# Minibinder design against dethiobiotin synthetase

The target is dethiobiotin synthetase from Cyanophyceae.

Target sequence: MNYETARKLLIDQTITTEENPDALLTRMKQGKPPVPGQITSILLALKVVFEALKDAKTLDRELALALYQLSIKAQQLFAAGRKAGIDWPPLLKEDLLRISLASESIFSGIWQTLAPISLGKL

Starting binder: SEALRRKLASLEEEYDALVSQFEELLRKAPNGVSKAARLYIFRRIFEVGYLIEKTEAEIAAEEAAQ

A model of the two together, with the target as the first chain:
């Protein structure tokens, strides 16, 4: 997967139009779990973007907005769904934390995993 | 308790303000988004989000004990 493909994949996950019915944010707004393999594809794309941009000092605005939405808006949708009685898959919270860590890694230039339990203190 | 609900309301206000600030800074970056300038706000949003979840769990535990 090249950088341009990974970038497009990430941005597409945040577009909630009728043209993207399986976008992560669309599915979560509807209380639906991610499609099989969807989280894995997002995490792979985040790694590709990290490697391409780890030494860059800036991100393009469209990509930065997508990273914000995948990390922050997705967690807001998860929390809202839980309050509304949605029975999310058992690992979805952990997967969203992985997406948030990967997104932070793109901003910091240092690749982080769930190995540090330090996300609990955030 | 009333104290926990006041704390939750304060955290939710801070969360909303941070998210609004982050989103506005992203929209006002026509030549690219500085990674360093956004990292602090990004991390603060997650920290406050965690505190909200913790406070909500404390309130839920109080209500279940009644």
């Amino acid at each position: 997967m090249n950088y341009e493909t990974a970038r497009k994949l990430l941005i597409d996950q945040t577009i909630t139009t009728e043209e993207n019915p399986d976008a992560l944010l669309t599915r979560m707004k509807q209380g639906k779990p991610p499609v099989p393999g969807q989280i894995t594809s997002i995490l792979l794309a985040l790694k590709v973007v990290f490697e391409a941009l780890k030494d860059a000092k800036t991100l393009d605005r469209e990509l930065a907005l997508a990273l914000y939405q995948l990390s922050i808006k997705a967690q807001q949708l998860f929390a809202a769904g839980r309050k509304a009685g949605i029975d999310w898959p058992p690992l979805l919270k952990e997967d969203l934390l992985r997406i948030s860590l990967a997104s932070e890694s793109i901003f910091s230039g240092i690749w982080q995993t769930l190995a540090p339990i330090s996300l609990g203190k955030l | 308790s009333e104290a926990l609900r006041r704390k939750l309301a304060s955290l939710e206000e801070e969360y909303d303000a941070l998210v609004s600030q982050f989103e506005e800074l992203l929209r006002k970056a026509p030549n690219g988004v500085s990674k360093a300038a956004r990292l602090y706000i990004f991390r603060r949003i997650f920290e406050v989000g965690y505190l909200i979840e913790k406070t909500e769990a404390e309130i839920a535990a109080e209500e279940a004990a009644q």

Every structure and binding outcome here is a computed prediction, not a measurement.

## Trial 1: L26D and Y50H

Replacements L26D and Y50H make predicted affinity far lower than that of the starting binder, which serves as the template until a variant improves on it. In the binder's first helix, L26 rests against target A64, L65 and Y68, while Y50, in the second helix, hydrogen-bonds to the backbone of target G120. The variant cannot be placed reliably. A charge in the leucine's nonpolar patch is a likely cause, though either replacement could contribute.

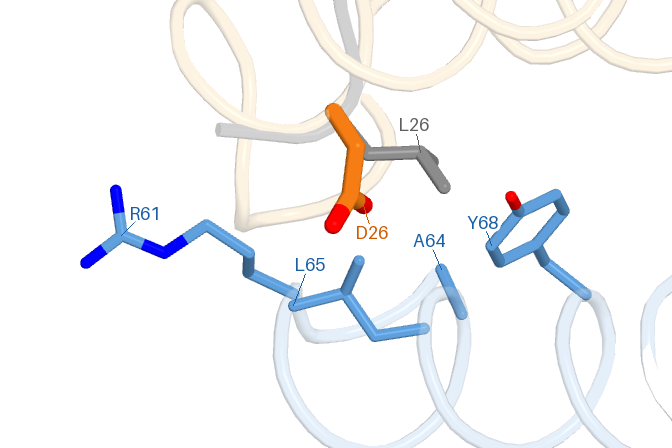
L26D, overlaid on the template's pose, with the old side chain gray, the new one orange, and target R61, A64, L65 and Y68 blue. Here and below, any dashes link polar atoms that lie close in one sampled model; the text follows the consensus of the predictions, so the two can differ.

## Trial 2: E23F and Y50L

E23F with Y50L is predicted to be very harmful. The template's E23 lies against target Y68, and its Y50 against target G120 and K121. Both new side chains lack hydrogen-bonding groups, but with no dependable model of the complex, the loss cannot be assigned to either.

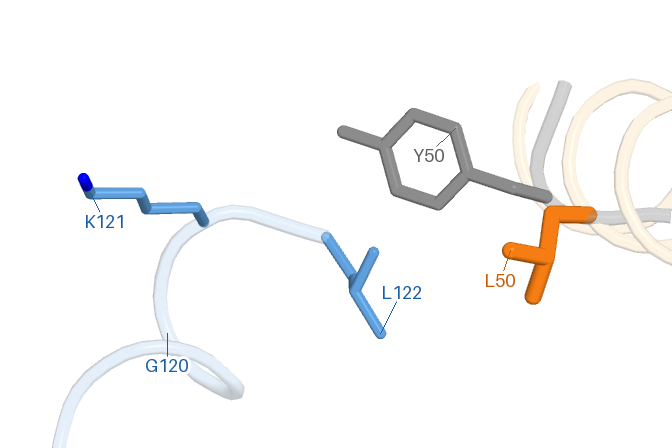
Y50L beside target G120, K121 and L122.

## Trial 3: I45H and E47L

The variant carrying I45H and E47L is expected to be a much weaker binder, and its position on the target is uncertain. Binder I45 normally meets target I72, whereas binder E47 only grazes target L122. Putting a polar ring into the isoleucine pair therefore seems the likelier problem.

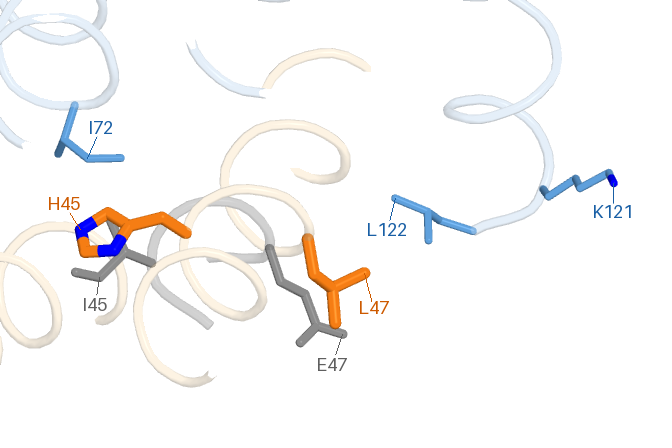
I45H and E47L with target I72, K121 and L122.

## Trial 4: E47Y

E47Y is predicted to be harmless but no improvement, so the template stays. The glutamate's faint contact with target L122 gives way to equally faint ones with target S118, L119 and G120, suggesting that this position is peripheral.

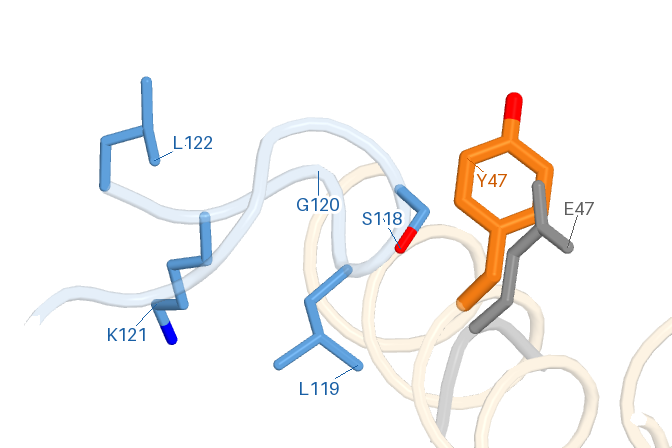
E47Y near target residues S118 to L122.

## Trial 5: L26Q and R27H

Together, L26Q and R27H are expected to hurt badly, and no convincing complex emerges. In the template, R27 makes a backbone hydrogen bond with target R61, beside the patch that binder L26 covers. As in trial 1, a polar residue displaces the leucine, which hints that this patch needs a hydrophobic partner, although neither trial isolates the change.

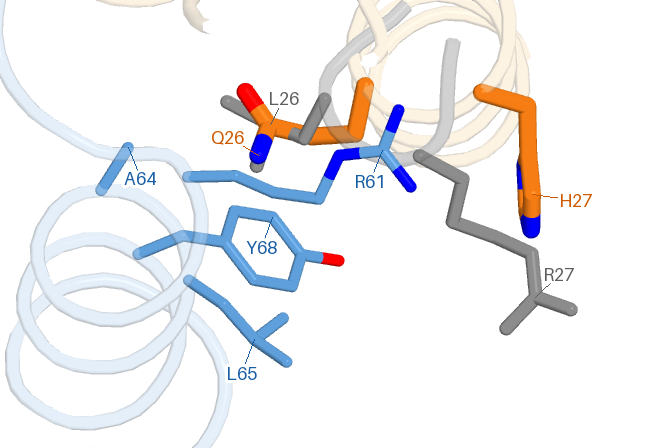
L26Q and R27H with target R61, A64, L65 and Y68.

## Trial 6: L39T and Y50V

With L39T and Y50V, predicted affinity is lower. Binder L39, in the second helix, originally leans on target E104 and S108. Both new residues are shorter and beta-branched, so they may reach less far and suit the helix less well, but the variant's placement is too doubtful to confirm this.

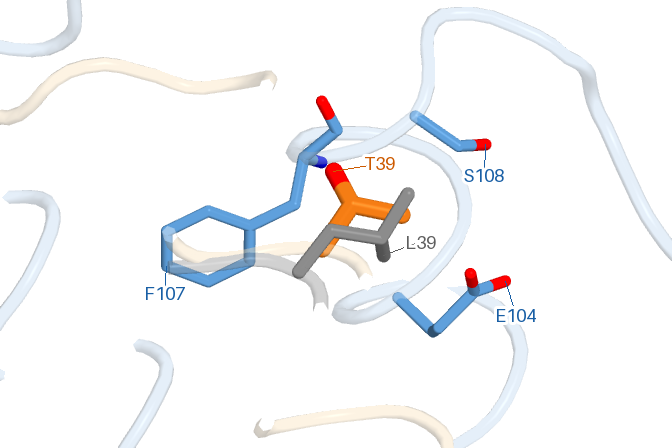
L39T facing target E104, F107 and S108.

## Trial 7: F42N

F42N alone is predicted to be severely harmful. The binder's phenylalanine spans target S71 and I72 on one side and target S103, E104 and F107 on the other. Small, polar asparagine probably cannot fill this space between helices, and the binder no longer finds a credible position.

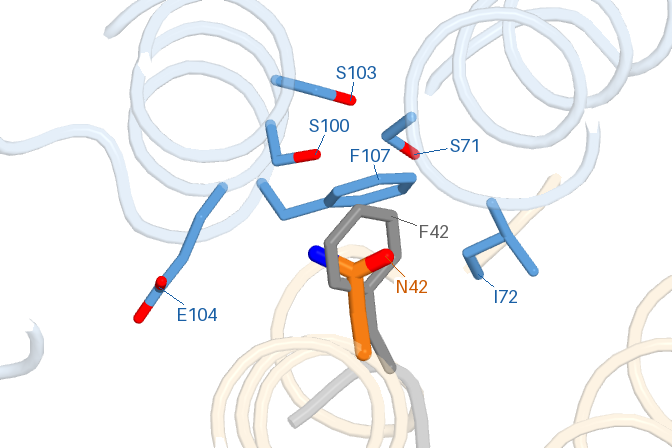
F42N among target S71, I72, S100, S103, E104 and F107.

## Trial 8: G32Y and Y50Q

Combining G32Y with Y50Q leaves predicted affinity about the same, and neither is kept. On the binder's strand, Y32 reaches target D60, and nearby binder N31 gains a backbone hydrogen bond with target R61. Binder Q50 touches target L122 but gives up the bond to target G120, and some packing on target A64 and I72 goes too. Either Y50 is dispensable or the gains offset the losses.

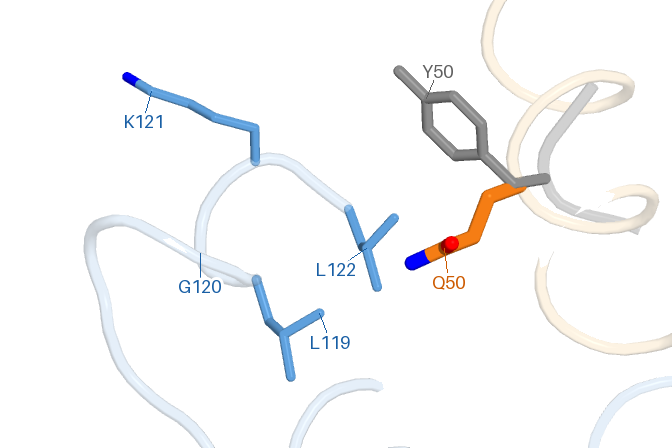
Y50Q alongside target residues L119 to L122.

## Trial 9: K35D and R43V

K35D plus R43V is expected to give a far weaker binder, with no trustworthy bound arrangement. The template's K35 hydrogen-bonds to the backbone of target L53, K54, A56 and I106, and its R43 forms a salt bridge with target E104. Aspartate cannot donate to carbonyl oxygens as lysine does, and valine cannot pair with an acid, so both plausibly contribute.

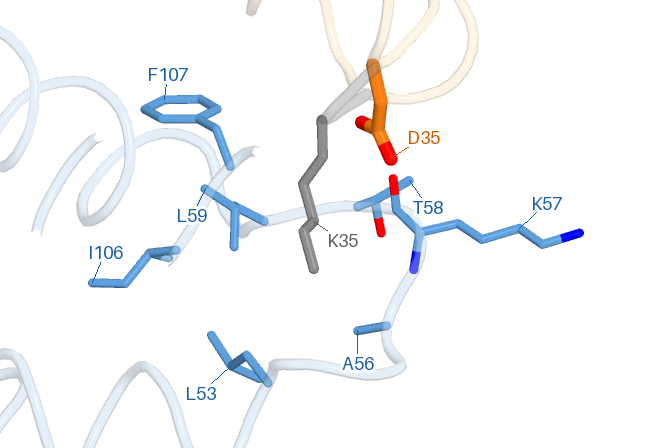
K35D, overlaid on the template's pose, with target L53, A56, K57, T58, L59, I106 and F107.

## Trial 10: R38V and K54R

R38V and K54R make predicted affinity far higher, and this variant becomes the template. Binder V38 sits against target F107, as the arginine did, while binder position 54 has no lasting target contact before or after. Binder K35 adds packing on target A56, and binder F22 loses target I72. A compact nonpolar group may suit the aromatic ring better, but the contacts do not explain so large a gain or separate the two replacements.

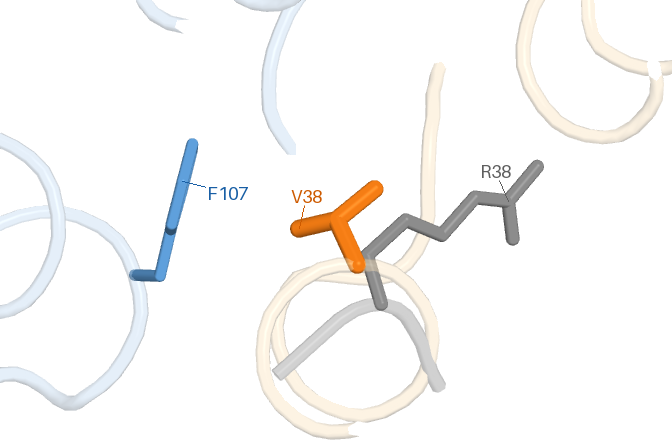
R38V next to target F107.

## Trial 11: F46A and E53Y

The pair F46A and E53Y is expected to hurt. Binder F46 covers target I72, Q75 and S100, and binder E53 forms a salt bridge with target K93. Neither new residue holds a steady contact, so the cost could come from lost packing, lost charge pairing or both.

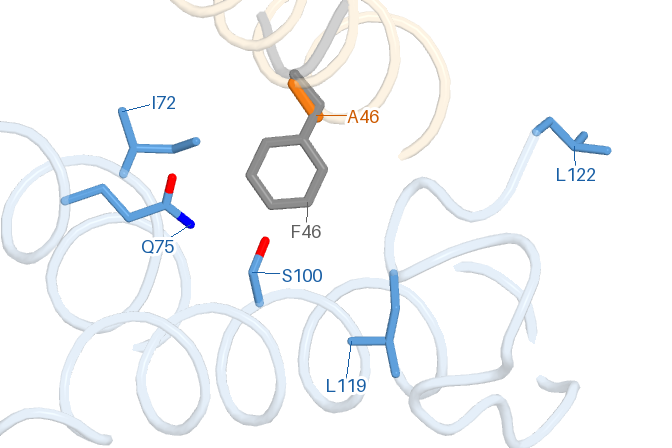
F46A with target I72, Q75, S100, L119 and L122.

## Trial 12: Y15K and V38F

Y15K and V38F are predicted to be highly harmful together. In the binder's first helix, Y15 stacks against and hydrogen-bonds to target Q76, which the lysine hardly reaches. Binder F38 keeps target F107 and adds target A64, so an extra contact is no guarantee of improvement. The missing tyrosine, or crowding by the new ring, may be responsible.

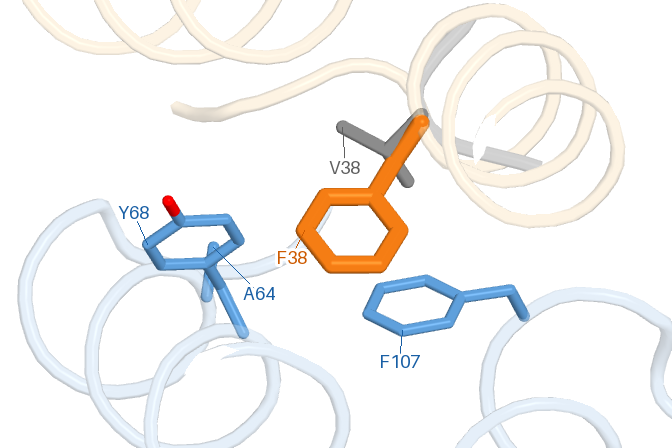
V38F with target A64, Y68 and F107.

## Trial 13: G32S

G32S is predicted to be helpful and joins the template. Like the glycine, the serine only brushes the target's strand, but its neighbors adjust: binder A29 settles against target R61, binder N31 bonds to that residue's backbone, and binder V33 trades packing on target A64 for L59. Serine is less flexible than glycine and may steady the strand pairing. G32Y came with similar strand contacts and no net gain, but it was paired with Y50Q.

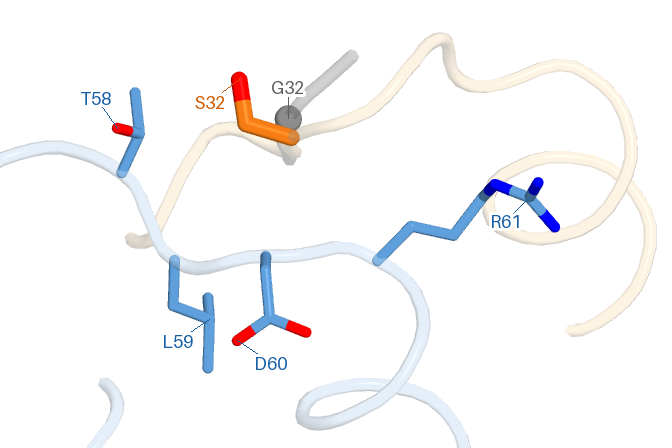
G32S opposite target T58, L59, D60 and R61.

## Trial 14: V33Y and K35A

After V33Y and K35A, predicted affinity is much lower. Both positions keep their main-chain hydrogen bonds, to target L59 and K57 respectively. Alanine, however, loses the lysine's bonds to the backbone of target L53, A56 and I106, along with its packing on target F107. This points to the lysine side chain, consistent with trial 9, although the bulky tyrosine against target R61 and A64 may share the blame.

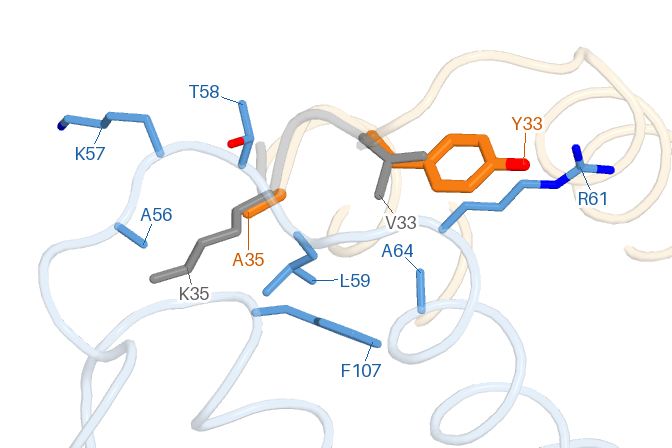
K35A and V33Y with target A56, K57, T58, L59, R61, A64 and F107.

## Trial 15: N31K and F46L

The design with N31K and F46L is expected to be a stronger binder and takes over as the template. K31, in the binder's loop, preserves the backbone bond with target R61. Binder L46 retains target I72 and S100 but lets go of S71, Q75 and L122. Leucine may supply enough hydrophobic bulk where alanine did not, yet the contacts offer no clear reason for the gain.

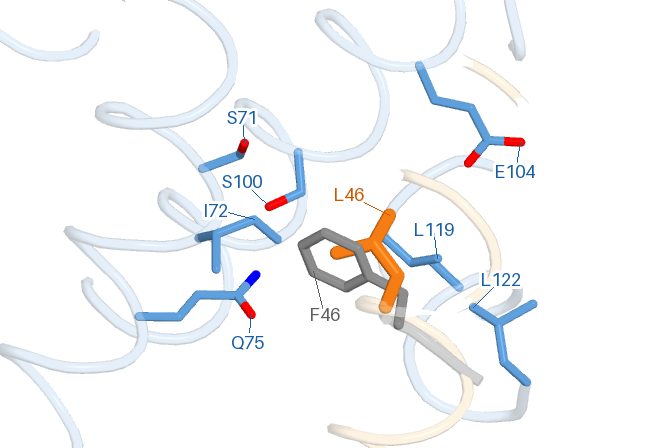
F46L with target S71, I72, Q75, S100, E104, L119 and L122.

## Trial 16: E47R

E47R is predicted to be neutral and is not carried forward. The arginine merely skims target L119 and L122. As with E47Y, very different chemistry makes little difference, presumably because the side chain lies at the rim of the interface.

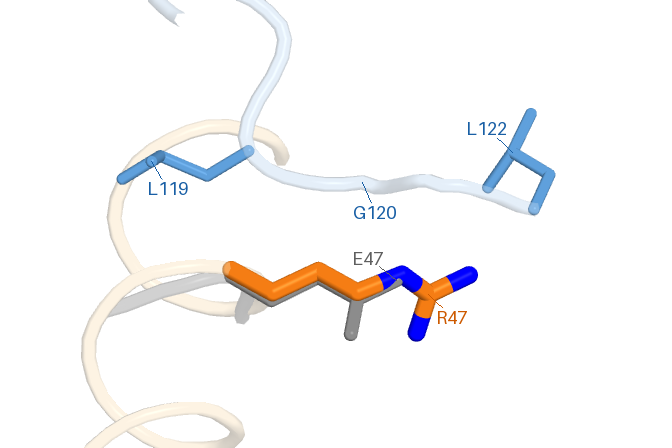
E47R near target L119, G120 and L122.

## What the predictions favor

The best design comes from trial 15 and carries N31K, G32S, R38V, F46L and K54R. Its predicted affinity is far higher than the starting binder's, and its interface is modelled with confidence.

Final binder: SEALRRKLASLEEEYDALVSQFEELLRKAPKSVSKAAVLYIFRRILEVGYLIERTEAEIAAEEAAQ

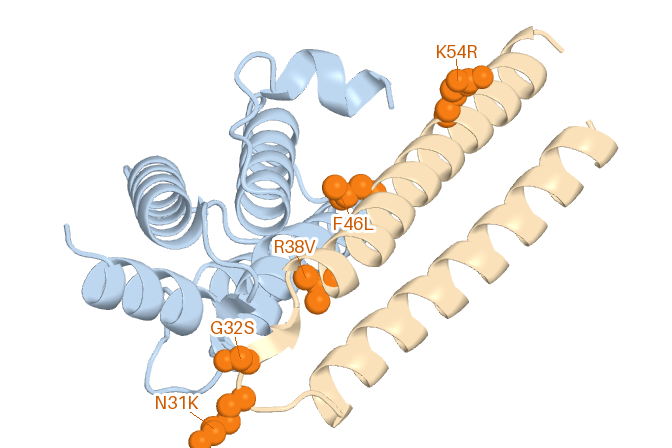
The final complex, with the target pale blue, the binder pale orange and the side chains that differ from the start as orange spheres.

The predictions favor a hydrophobic face against the target's helices. Binder F42 has the clearest support, as a large nonpolar ring between target I72 and F107. Around it, binder I45 and L46 cover target I72, binder V38 and L39 meet target F107, and binder L26 covers target A64 and L65.

Polar contacts frame this face. Binder K31, V33 and K35 pair with the target's backbone at R61, L59 and K57, with serine preferred to glycine at binder position 32. Position 35 appears to need a long, positive hydrogen-bond donor. Binder Y15 bonds to target Q76, and binder E23, R43 and E53 form salt bridges with target K73, E104 and K93, respectively.

The predictions argue against a small polar residue at binder position 42. Less certainly, because the replacements came in pairs, they disfavor polar residues at 26 and 45, alanine at 46, and giving up K35 or Y15. Binder position 47 tolerates acidic, basic and aromatic side chains alike.